An asparagine in a loop between two helices marks the binding site on this target, a helix-turn-helix transcriptional regulator from Burkholderiaceae. The binder is a nanobody. None of these designs has been made or assayed, so all structures and outcomes are predictions.

Target sequence: MLLRKAFGLSVSSERKARNLTQAELAELANVHLSALSALERGLRPANMDTMETVSKALGVPLSILFRRAEDLLETNPSR

Starting nanobody: QVQLQESGGGLVQPGGSLRLSCAASGSISSFNAIGWYRQDPGKGRELVALIFNNGVIGYAGSVKGRFTISRDNAKNTVYLEMSSLKPEDTAVYYCNARSIDSSGGKGRFWGQGTQVTVSS

The two are predicted to dock like this:
């Protein structure tokens, strides 16, 4: 699993835990829905500004989102 | 069953202010989040503001800096203080509450709406 995929899964999990749709999180983070969808799916690299605004909209420190992503990598390593 | 009742809507001139209230029939501290949506005729409901049970607040970009959401848990009431109102803010404003039960089941509850009209 690539890091960007694991980060996208961490964001998606935290969004769902808050009962938010992608459209709602995109609005709260002031990003386009397509950009948030791509971020959550790990389709391409996200820039640090986008990661920061999503982190703030979720109320979860970026360090915690990355910690959770790294935990996913440990249980689903690249082959 | 949760009941949400909005009040405080009305007609106001551009640049004016209004305070909306949402009274809940049950404890608002039991919701994952509570807040406000708005809807123009013929369009979908647009998120305006949410306050989460952990105190995190989110605003739509179009209202940030002009609107303030707050809650009073003792009164089971959520407020939306709107200032610097624009004709674009004209809509029906809905209170919305969200829950996630211990089994991960998700719920959303809606009020009946209150009309806000910003017109000269």
């Amino acid at each position: 699993m690539l890091l960007r995929k694991a980060f996208g899964l961490s964001v998606s999990s935290e969004r769902k835990a808050r009962n938010l749709t992608q459209a709602e999180l995109a609005e709260l983070a002031n990003v386009h829905l397509s950009a948030l969808s791509a971020l959550e799916r790990g389709l391409r690299p996200a820039n640090m500004d986008t990661m920061e605004t999503v982190s703030k909209a979720l109320g979860v420190p970026l360090s915690i989102l990355f910690r959770r992503a790294e935990d996913l990598l440990e249980t689903n390593p690249s082959r | 069953q949760v009941q949400l009742q909005e009040s405080g809507g009305g007609l106001v001139q551009p640049g004016g202010s209004l305070r909306l209230s949402c009274a809940a029939s049950g404890s608002i501290s039991s919701f994952n989040a509570i807040g406000w949506y708005r809807q123009d005729p013929g369009k979908g409901r647009e998120l305006v503001a949410l306050i989460f049970n952990n105190g995190v607040i989110g605003y739509a970009g179009s209202v940030k800096g002009r609107f303030t959401i707050s809650r009073d848990n003792a009164k089971n009431t959520v407020y939306l203080e709107m200032s610097s109102l624009k004709p674009e803010d004209t809509a029906v404003y809905y209170c919305n509450a969200r829950s996630i039960d211990s089994s991960g089941g998700k719920g959303r509850f809606w009020g009946q709406g209150t009309q806000v009209t910003v017109s000269s």

Numbering is sequential along each chain, without an antibody scheme. The binder's CDR3 initially hydrogen-bonds to that asparagine, N19, and its R98 and R108 form salt bridges with target E24. Binder F52 rests on target R18 and L20. Replacements are always in the binder, and each design is compared with the parent sequence, the best so far.

## Design 1

Replacing N to V at position 54, V to L at 56 and Y to H at 59 is inferior by the score. Of these CDR2 residues, only V56 has a firm contact in the parent, with target G59. The variant has no reliable pose, which such sparse contacts do not explain.

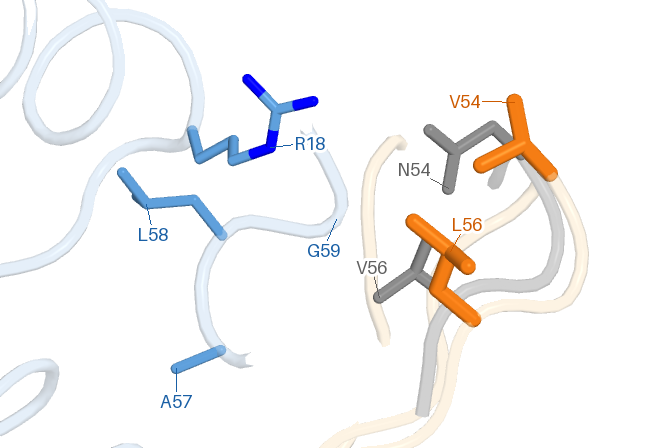
Binder replacements V56L and N54V near target R18 and G59, with old side chains gray, new ones orange and target residues blue. Here and below, any dashes link polar atoms that lie close in one sampled model; the text follows the consensus of the predictions, so the two can differ.

## Design 2

With V to Y at position 56 and G to T at 107, the score is about level. The tyrosine keeps the contact with target G59, adds one with target K56 and hydrogen-bonds to its backbone. T107 loses glycine's backbone hydrogen bond to N19, so gain and loss may cancel. The parent stays.

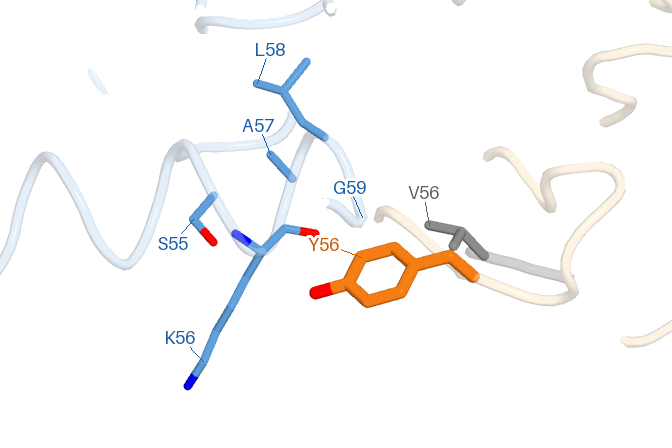
Binder V56Y beside target K56 and G59.

## Design 3

G to Q at position 58, R to I at 98 and R to G at 108 give an inferior score. No dependable pose emerges. Removing both arginines leaves target E24 without its salt-bridge partners, a plausible cause, though glutamine may also crowd target L28.

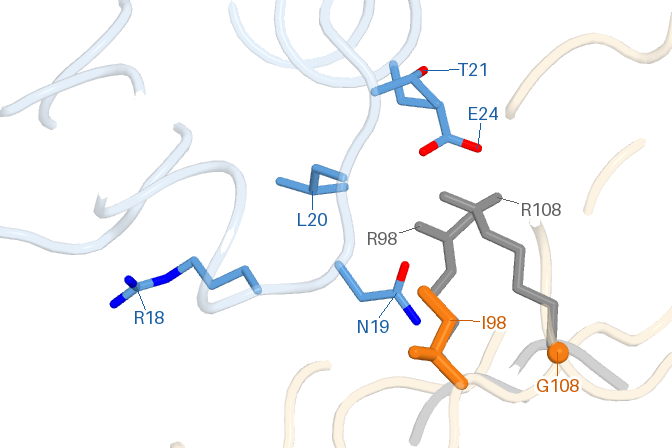
Binder R98I and R108G overlaid on the parent pose, near target N19 and E24.

## Design 4

The combination of F to R at position 52, Y to M at 59 and R to Y at 98 is inferior by the score. Its placement is uncertain. Position 52 brings positive charge to where phenylalanine meets target R18 and L20, which may be unfavorable, and Y98 cannot form arginine's salt bridge.

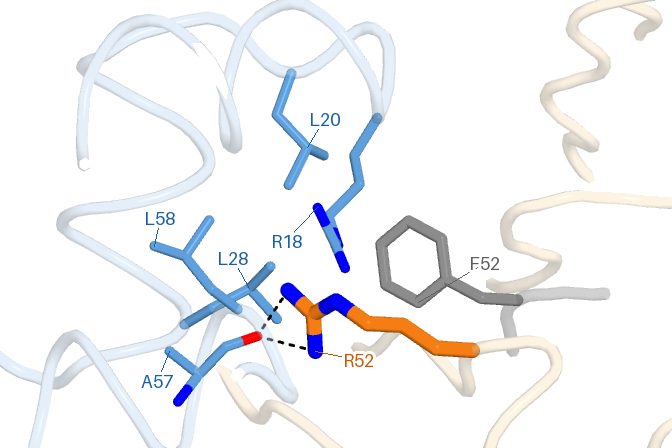
Binder F52R near target R18 and L20.

## Design 5

F to L at position 52 with R to H at 98 is superior by the score and becomes the parent sequence. L52 contacts target L28 instead of R18 and L20. H98 keeps the hydrogen bond to the N19 backbone but gives up the E24 salt bridge.

Nearby, binder L50 gains contacts with E24 and L28, L47 shifts from L28 to E27, and V56 and A60 leave target G59 and E27. A better nonpolar fit around L28 may outweigh these losses.

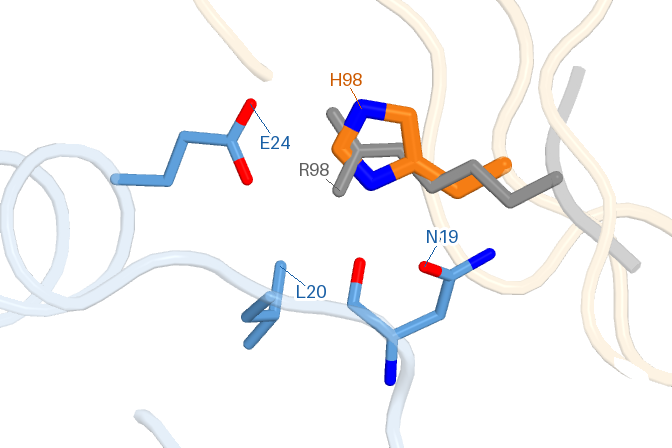
Binder R98H beside target N19 and E24.

## Design 6

Three CDR2 replacements, L to I at position 50, I to V at 57 and Y to K at 59, yield a superior score and are carried forward. I50 lies against target E24 and L28 as leucine does, while positions 57 and 59 remain peripheral. Lysine may complement the nearby acidic E27, but the contacts show no clear cause.

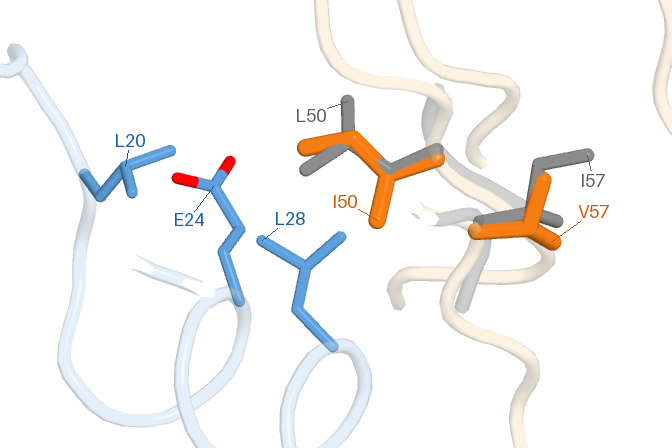
Binder L50I and I57V near target E24 and L28.

## Design 7

V to S at position 56, H to S at 98 and I to V at 100 are together superior by the score, giving a new parent sequence. S98 retains the bond to the N19 backbone and also nestles against that residue. V100 still covers target R18 and N19, while S56 largely releases L28 and binder K106 loses A17. Smaller side chains may let CDR3 fit N19 more closely.

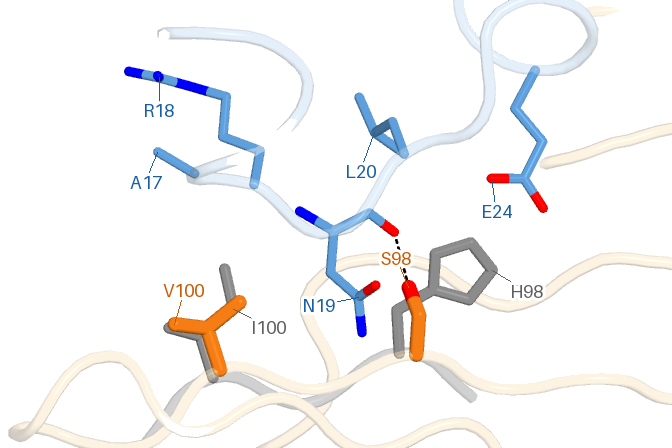
Binder I100V and H98S around target R18 and N19.

## Design 8

With L to V at position 52, N to G at 96 and R to K at 108, the score is far inferior. V52 still meets target L28, K108 preserves arginine's bonds to N19 and E24, and G96 loses only a marginal contact.

Elsewhere, binder V100 leaves R18 and N19, and K64 loses a hydrogen bond to target N30. New contacts from binder N32 to R18 and N54 to the target K56 backbone apparently do not compensate.

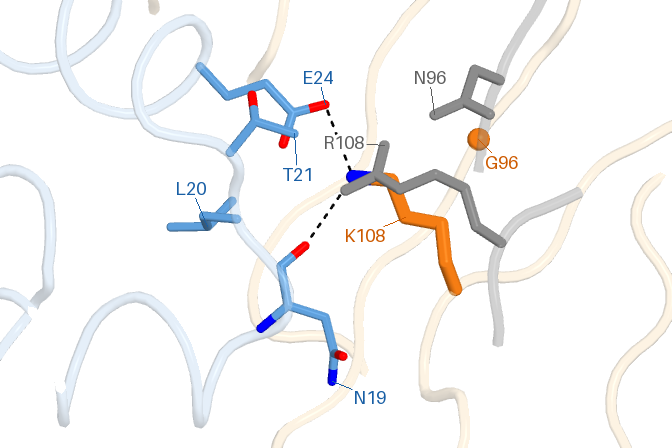
Binder R108K and N96G near target N19 and E24.

## Design 9

I to M at position 50, S to W at 98 and V to Y at 100 prove far inferior by the score. The binder has no settled pose. Two large rings replace compact residues lying against target N19, so crowding is a likely contributor.

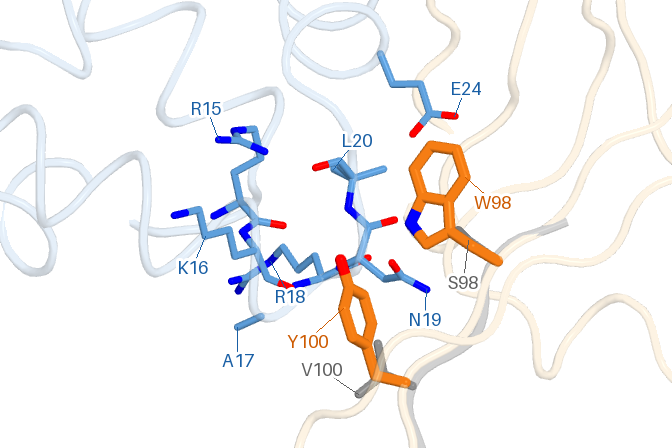
Binder V100Y and S98W superimposed on the parent pose, around target R18 and N19.

## Design 10

For I to V at position 50, L to Q at 52 and G to D at 58, the score is far inferior. The docking is uncertain. All three positions face target L28, and the replacements shrink or polarize its nonpolar cover. Aspartate may also repel target E27.

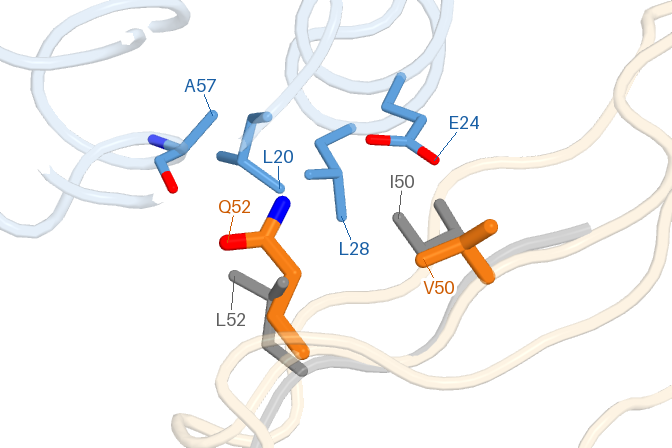
Binder I50V and L52Q overlaid on the parent pose, near target E24 and L28.

## Design 11

L to R at position 52, S to R at 98 and R to G at 108 make a design far inferior by the score, with no reliable pose. Charge replaces a leucine against target L28, and R108's bonds to N19 and E24 are forfeited. Restoring the original R98 is not enough to offset this.

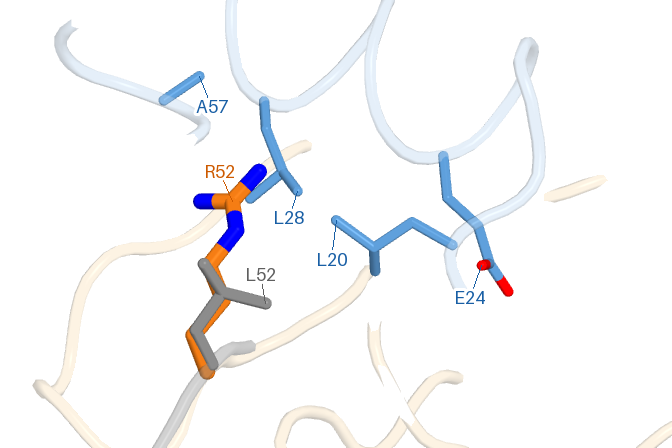
Binder L52R placed on the parent pose, near target L20 and L28.

## Design 12

Pairing G to N at position 58 with V to D at 100 gives a far inferior score. No convincing pose remains. Although target R18 is positive, valine's contact with it and N19 is nonpolar, and aspartate may substitute poorly. N58 also adds bulk near E27 and L28.

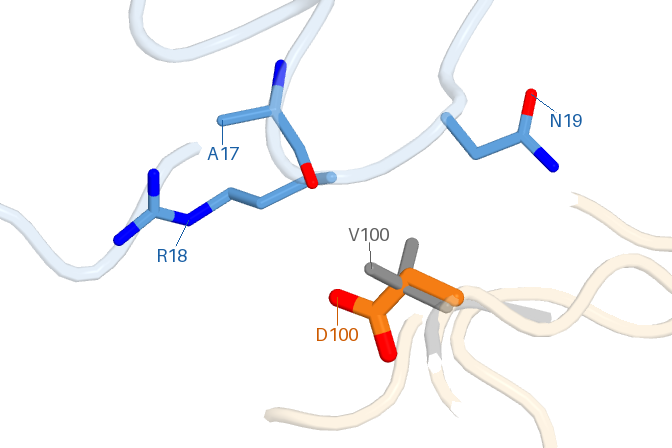
Binder V100D superimposed on the parent pose, beside target R18 and N19.

## Design 13

V to N at position 57, G to N at 58 and R to Y at 108 are far inferior by the score. The complex is poorly defined. The CDR2 positions only graze the target, whereas tyrosine cannot reproduce R108's salt bridge with E24, making that a plausible loss.

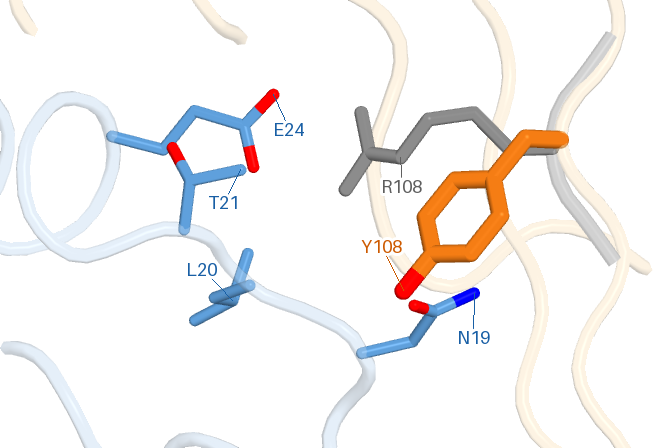
Binder R108Y overlaid on the parent pose, near target N19 and E24.

## Design 14

After L to F at position 52, N to E at 96 and R to L at 108, the score is far inferior. No pose is dependable. F52 is the starting residue, so suspicion falls more on the region facing target E24, which loses a positive partner and gains a negative neighbor.

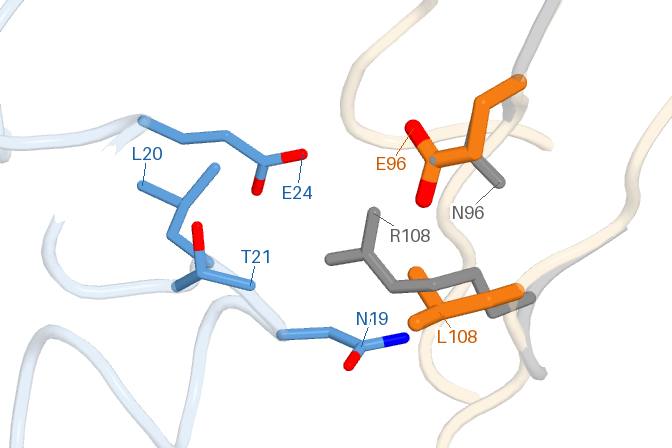
Binder R108L and N96E placed on the parent pose, near target N19 and E24.

## Design 15

L to I at position 52, N to L at 96 and R to N at 108 also produce a far inferior score. The binder's placement is unresolved. I52 preserves nonpolar character near target L28, but leucine and asparagine offer E24 no countercharge, which may matter more.

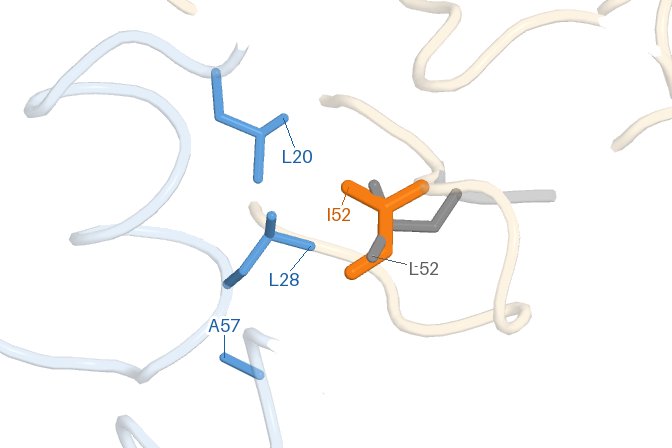
Binder L52I superimposed on the parent pose, near target L20 and L28.

## Design 16

The replacements N to I at position 32, G to N at 58 and G to L at 107 are far inferior by the score. They yield no trustworthy pose. Isoleucine lacks the amide of CDR1's N32, which hydrogen-bonds to the target R18 backbone. Leucine may disturb G107's backbone bond to N19, as threonine appears to in design 2.

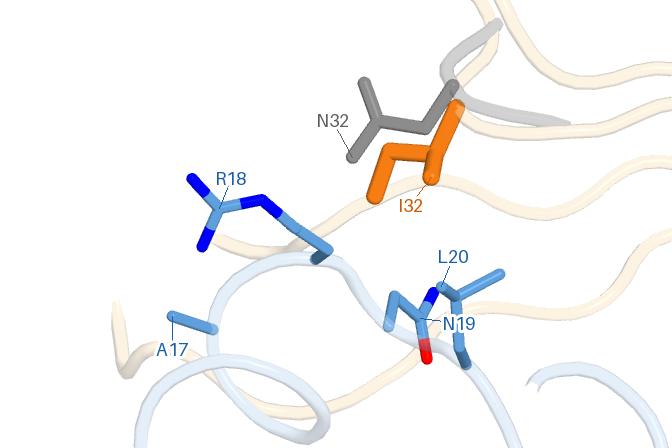
Binder N32I overlaid on the parent pose, near target R18 and N19.

## What the target favors

The best sequence is design 7, which accumulates the replacements of designs 5, 6 and 7. It is far superior to the start by the score, and its predicted interface is confident.

Final nanobody: QVQLQESGGGLVQPGGSLRLSCAASGSISSFNAIGWYRQDPGKGRELVAIILNNGSVGKAGSVKGRFTISRDNAKNTVYLEMSSLKPEDTAVYYCNASSVDSSGGKGRFWGQGTQVTVSS

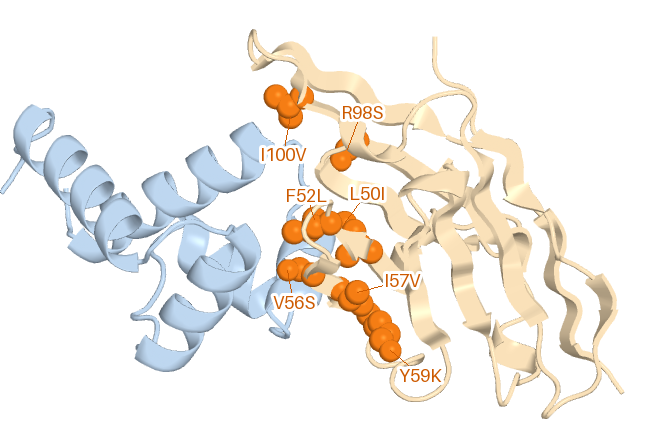
The final complex, with the target pale blue, the binder pale orange and side chains that differ from the start as orange spheres.

The predictions favor a CDR3 fitted closely around target N19, with hydrogen bonds from binder S98, S99, G107 and R108, and a compact nonpolar V100 over R18 and N19. Target E24 pairs with a positive side chain, R108, and accepts a hydrogen bond from framework Y37. Aliphatic residues at binder positions 47, 50 and 52 cover the E24, E27 and L28 surface. At the edges, binder N32 and K106 bond to the R18 and K16 backbones, and K64 to N30.

The predictions disfavor losing R108, large rings at 98 and 100, acid at 100, polar or charged residues at 52, and replacing G58. Because every design changes several positions at once, these preferences are inferences from combinations.